Binding an aromatic surface on an Oscillatoriales serine/threonine kinase

This site on a serine/threonine kinase from Oscillatoriales poses a mixed chemical problem. Its aromatic rings invite burial, but they lie among charged side chains and loop backbone that need polar partners once water is displaced. The binder is a 67-residue helical minibinder. Every structure here is predicted, and every effect comes from comparing computed interfaces rather than from measurement.

Target sequence: MVVSDVKLCSDRGVDYTTLQDLLANGQWKAASRETSRVILMAARHTSNSELSASDVEKLPCLDLQTIDQLWVASSDGHFGFSVQYQIWENLGKGTDWDSYCQLGDALGWRTGGSWISFFKLIYNLQAPPGHLPFAHKWFFSVMNRIEACQN

Starting binder: SLRPLLRRLQRERAQVKEDGTPFDRMYVRFLIQGASGRAKTANDRAFLRFFAEEFLAERRRVRAARQ

The predicted pose of the binder on its target:
Amino acid sequence: MVVSDVKLCSDRGVDYTTLQDLLANGQWKAASRETSRVILMAARHTSNSELSASDVEKLPCLDLQTIDQLWVASSDGHFGFSVQYQIWENLGKGTDWDSYCQLGDALGWRTGGSWISFFKLIYNLQAPPGHLPFAHKWFFSVMNRIEACQN
Amino acid sequence: SLRPLLRRLQRERAQVKEDGTPFDRMYVRFLIQGASGRAKTANDRAFLRFFAEEFLAERRRVRAARQ
Repeated sequence: MVVSDVKLCSDRGVDYTTLQDLLANGQWKAASRETSRVILMAARHTSNSELSASDVEKLPCLDLQTIDQLWVASSDGHFGFSVQYQIWENLGKGTDWDSYCQLGDALGWRTGGSWISFFKLIYNLQAPPGHLPFAHKWFFSVMNRIEACQN
Repeated sequence: SLRPLLRRLQRERAQVKEDGTPFDRMYVRFLIQGASGRAKTANDRAFLRFFAEEFLAERRRVRAARQ
């Protein structure tokens, strides 16, 4: 599937066209920023306050699927939340500190036994599988939501 | 030192038991493990502080919204 063929669907009226265009052009850094923006919009809060992890867990399945399909299609299966989920599942879906570090090692968010600086993210296809999008503060919420939406 | 943060997280764990989601219960346990000594490098401690402060701020917002 090519990224331009992904059907753009939203249960919250979010426009995914900008994300689609950025990914189609290989603009990985801008696409990562846009991904954060559209997640905030799709998980929208009645008070317009900062999003919580629990709000991300209520992200509509249709919106999460659209975002993930755009990342997967544009990267030929190299990037995407579903790629991160598969890696987490293969590692046993652990939620303890050591398990999260093991995941970070696999995704390239850790090197040499330490978490990398935010500015050292790799915005190209030479990055490890699942390296993007970087969702550090919402990671477990996104993973739980992917799992819930697969039913 | 992570001891003041650890005490805040342990206090929040008790509150999460009362009114937290399953995610909140898992996440506070994760943060306590880091603060109790598992976050050993300076970079790991910095990420732990970032995660913990965001979580604790979210918990405050949730309690304020209920009042």

The binder's helix 2 lies against target W97, Y100 and F140, while helix 3 runs past target W115, H136 and K137. Each variant is built on the working design, the best so far, and compared with it.

Variant 1. Following F47V and E54Y in helix 3, the binder is predicted to bind more weakly. Binder F47 normally rests on target W115, and E54 forms a salt bridge with target K137. The variant cannot be placed reliably, and either the lost ring or the lost charge could be responsible.

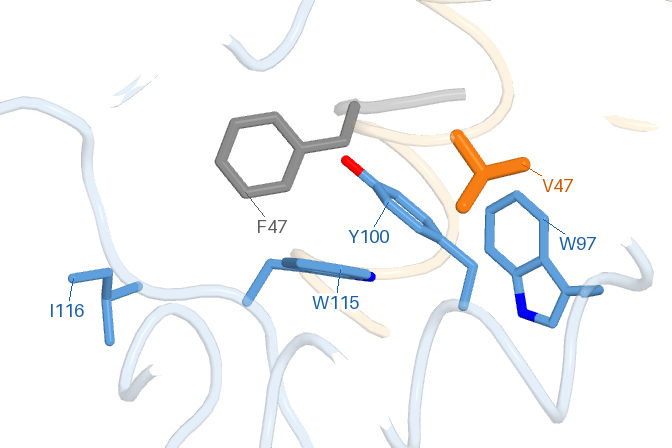
F47V, laid onto the earlier pose near target W97, Y100 and W115, with the old side chain gray, the new one orange and target residues blue. Throughout, dashed lines are the polar contacts of just the one model drawn; the text goes by what most predictions agree on, which may be fewer bonds.

Variant 2. A39E, in the loop before helix 3, produces much tighter predicted binding. The alanine touches target W97, whereas the glutamate has no lasting partner. Binder R38 also leaves that tryptophan, and binder K40 and F51 meet it instead, so the benefit may come indirectly from a resettled loop. A39E is carried forward.

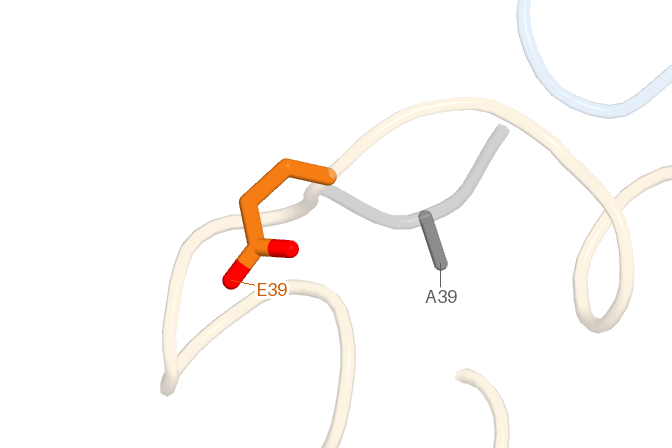
A39E, with the old binder laid onto the new pose and no target residue close enough to draw.

Variant 3. After F50Y and F51L in helix 3, the binder shows a gain in computed affinity. Y50 adds target H136 to an existing contact with K137. The smaller L51 keeps K137 but gives up target W97, Y100 and H136, while binder F47 now reaches Y100. The helix may seat more comfortably, though neither substitution can be credited alone. Both enter the working design.

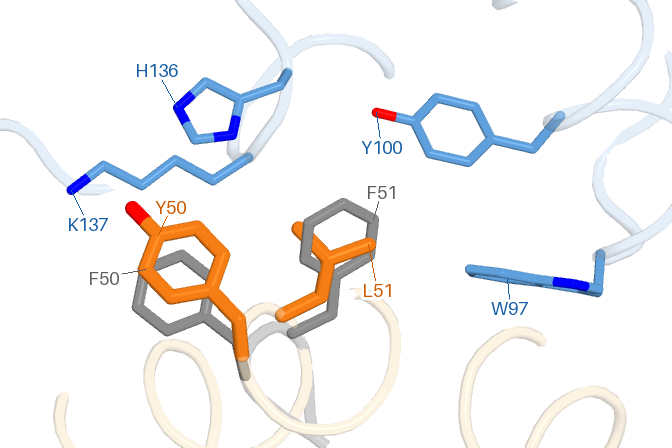
F50Y and F51L beside target W97, Y100, H136 and K137.

Variant 4. Predicted affinity following N43Y and Y50W decreases sharply. Binder N43, early in helix 3, hydrogen-bonds to the backbone of target W115; tyrosine bonds farther along, at I116 and S117. W50 keeps target H136 but loses K137, and binder D44 slips off target W97. The added bulk may disturb how the helix meets the target's loops.

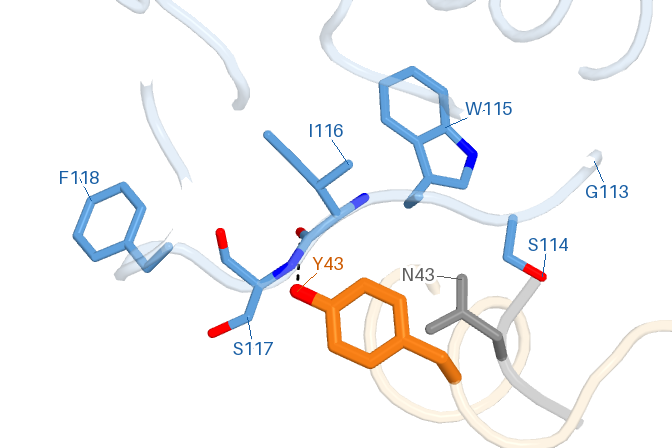
N43Y along the target segment from G113 to F118.

Variant 5. With P22E and E58Y, the binder is expected to bind about as strongly. Position 22, in helix 2, has no persistent target contact as either residue. In helix 3, Y58 trades glutamate's hydrogen bond to target S54 for packing against target S52 and A53. These positions seem tolerant, and the working design stays as it is.

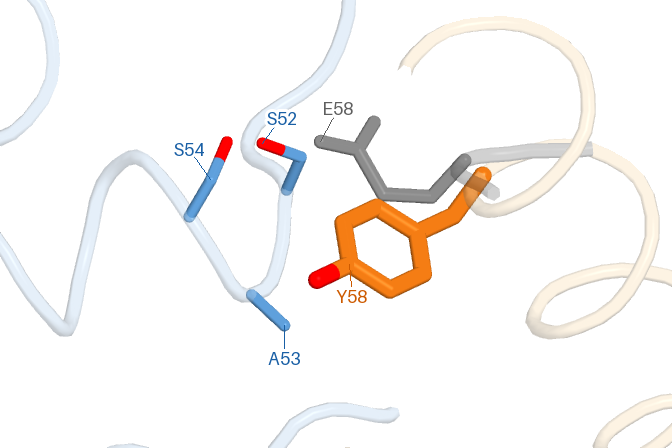
E58Y beside target S52, A53 and S54.

Variant 6. Following F23K and G34F in helix 2, modelled binding is much weaker. Binder F23 covers target F140 and touches target A53, E57 and S141, while G34 only grazes target W97. No dependable pose emerges for the variant. Lysine puts a charge against a hydrophobic ring, and phenylalanine may not fit where glycine sits; either could explain the loss.

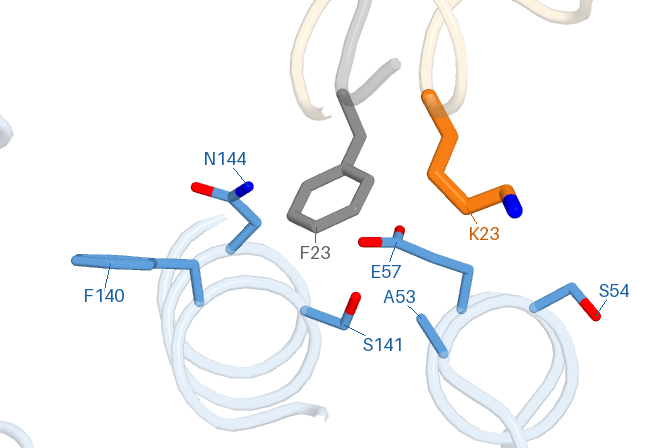
F23K near target A53, E57, F140 and S141.

Variant 7. D44Y in helix 3 produces far looser predicted binding. The aspartate forms a salt bridge with target R110, hydrogen-bonds to W115 and lies against W97. Tyrosine holds none of these contacts, and the binder adopts a different pose. A short carboxylate appears to anchor this region in a way that a large neutral ring cannot.

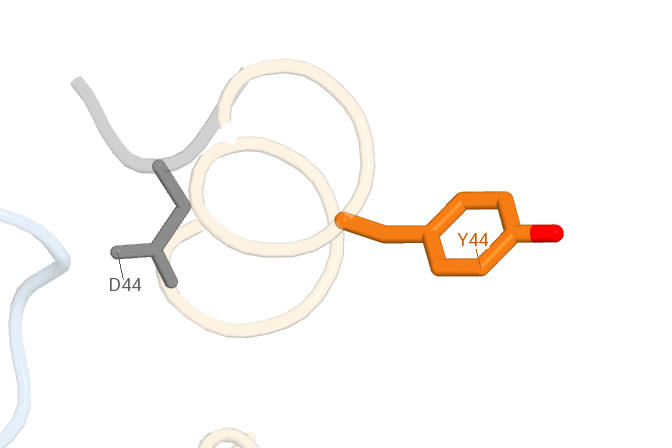
D44Y, with the old binder laid onto the new pose and no target residue within drawing distance.

Variant 8. After Q33K and Y50Q, the binder shows a large loss in computed affinity. Q33, in helix 2, just brushes target T95 and D96, while Y50 lies against target H136 and K137. Neither replacement keeps a stable contact, even with an acid near the lysine's position. Lost ring packing is a plausible cause, but the two effects cannot be separated.

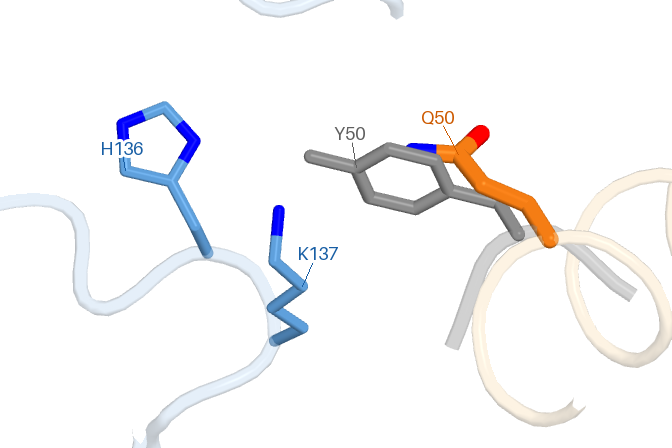
Y50Q beside target H136 and K137.

Variant 9. Predicted affinity following F30Y falls steeply. This helix 2 phenylalanine nests among target D96, W97, Y100 and F140, and with tyrosine the binder's placement becomes uncertain. Only a hydroxyl is added, which suggests that the pocket lacks either room for it or a hydrogen-bond partner to repay its burial.

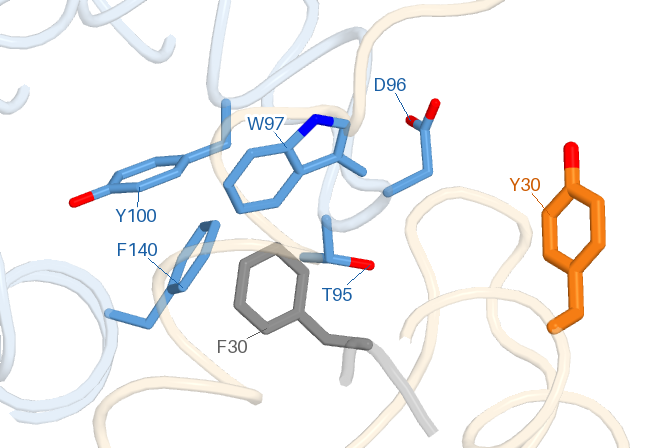
F30Y, laid onto the earlier pose among target D96, W97, Y100 and F140.

Variant 10. With N43S and Y50E, the binder is expected to bind more strongly. Serine preserves the contact with target S114 and the hydrogen bond to the W115 backbone, while E50 exchanges ring packing for a salt bridge with target K137. Binder T41 also gains a backbone partner at target G113, and F23 shifts from target E57 to N144. Closer loop fit and charge pairing may both contribute, and both substitutions are kept.

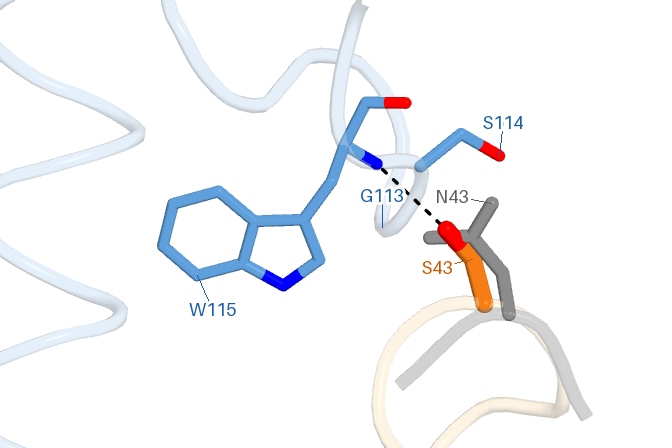
N43S beside target G113, S114 and W115.

Variant 11. Following F23H and D44I, the binder is predicted to bind much more weakly, and it has no trustworthy pose. Histidine is a more polar cover for target F140, and isoleucine cannot reproduce aspartate's bonds to target R110 and W115. Two separate parts of the interface change at once, so their shares are unknown.

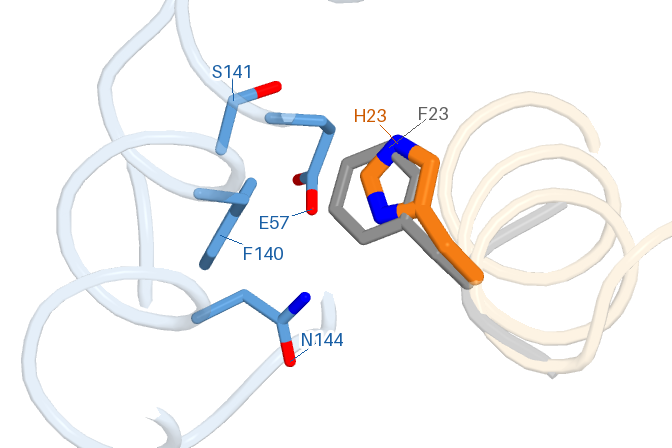
F23H, laid onto the earlier pose near target F140, S141 and N144.

Variant 12. M26H in helix 2 produces looser modelled binding. Methionine spans target T95 and F140, whereas histidine reaches only T95. A flexible, nonpolar chain probably follows the phenylalanine's surface better than a rigid, polar ring does.

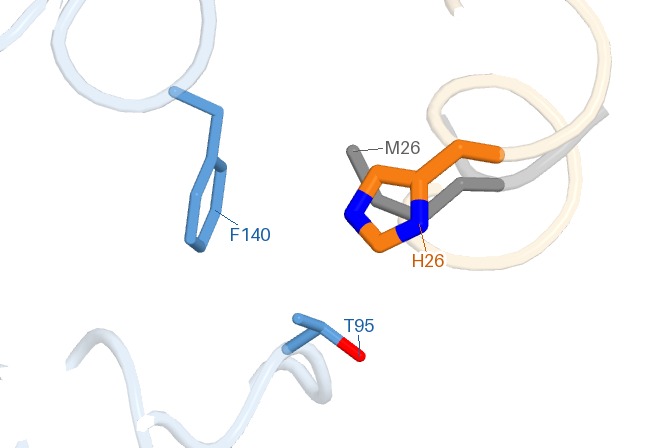
M26H beside target T95 and F140.

Variant 13. After F47L, computed affinity is about level with the working design. Leucine retains target Y100, W115 and H136 and swaps K137 for W97, while binder L51 picks up Y100. Hydrophobic bulk seems sufficient here without aromaticity. The working design keeps F47.

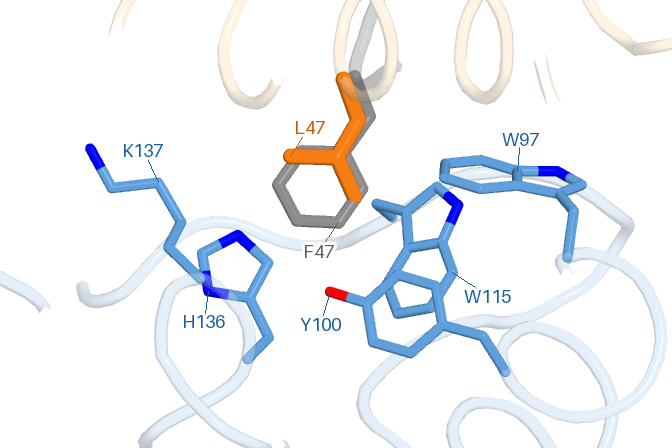
F47L among target W97, Y100, W115, H136 and K137.

Variant 14. Predicted affinity following Y27D and F30H decreases greatly. Both original helix 2 rings press against target F140, and F30 also meets target W97 and Y100. The variant's contacts cannot be assigned with confidence, but an acid and a polar ring would presumably be costly to bury against this aromatic patch.

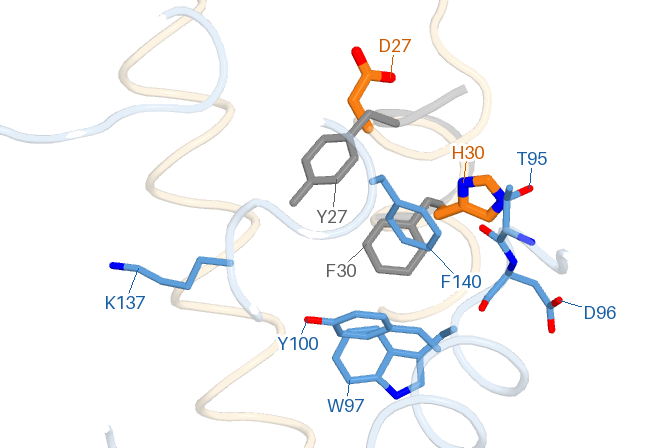
Y27D and F30H, laid onto the earlier pose near target W97, Y100 and F140.

Variant 15. With T41E in its loop, the binder is expected to bind far less strongly. Threonine sits against target G113 and hydrogen-bonds to its backbone; glutamate makes no sustained contact. The longer, charged side chain probably cannot stand in for a compact hydroxyl so close to the target's main chain.

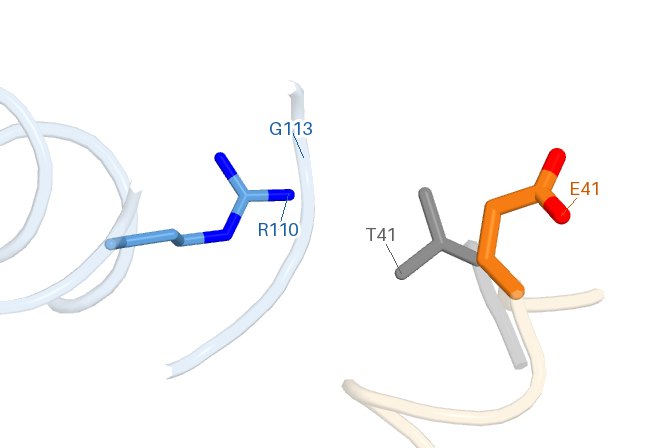
T41E near target R110 and G113.

Variant 16. Following S43Y, modelled binding is much weaker. Tyrosine lies against target W115 and I116, and the backbone hydrogen bond moves from W115 to I116. Meanwhile binder T41 loses target G113, and D44 loses target W97. Tested alone here, this tyrosine seems to make its contacts at its neighbours' expense, which could also account for variant 4.

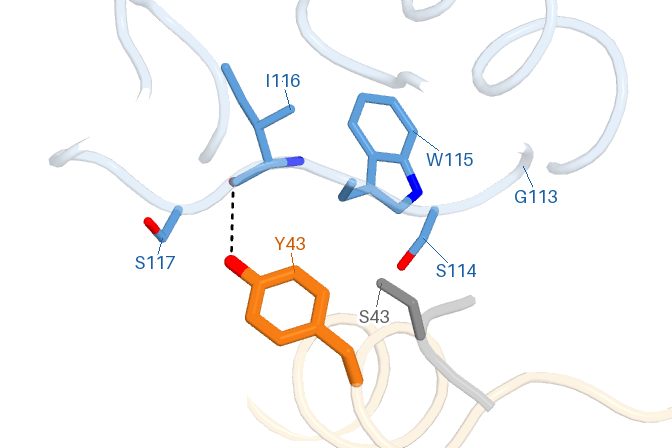
S43Y along the target segment from G113 to S117.

The best design overall is variant 10, which differs from the start by A39E, N43S, F50E and F51L. It is predicted to bind far more strongly than the start, through a confidently modelled interface.

Final binder: SLRPLLRRLQRERAQVKEDGTPFDRMYVRFLIQGASGREKTASDRAFLRELAEEFLAERRRVRAARQ

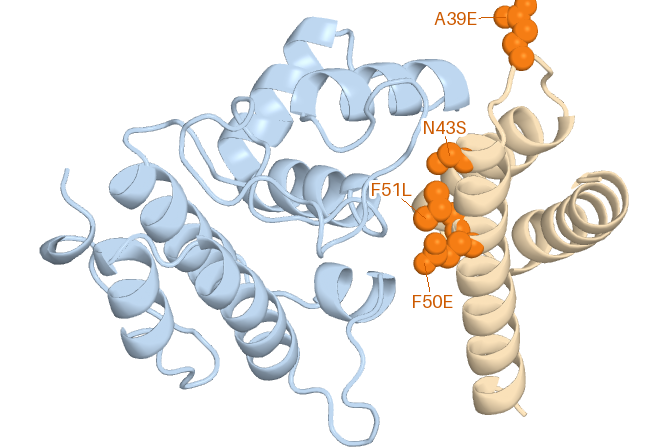
The final complex, with the target pale blue, the binder pale orange and side chains that differ from the start as orange spheres.

The predictions favor a hydrophobic centre bordered by short polar side chains and acids. On helix 2, binder F23, M26, Y27 and F30 surround target F140. Added polarity is disfavored at 26 and especially at 30, while the evidence at 23 and 27 comes only from paired substitutions. On helix 3, binder F47, L48 and L51 together cover target W97, Y100 and W115, with leucine serving about as well as phenylalanine at 47.

Against the target loop from R110 to W115, the favored binder residues are T41, S43 and D44, all compact hydrogen-bonding groups. Glutamate at 41 and tyrosine at 43 or 44 are best avoided. Binder E50 and E54 supply negative charge for target K137, though neither is tested in isolation. Finally, the predictions strongly favor glutamate over alanine at binder position 39, even though it has no steady contact with the target.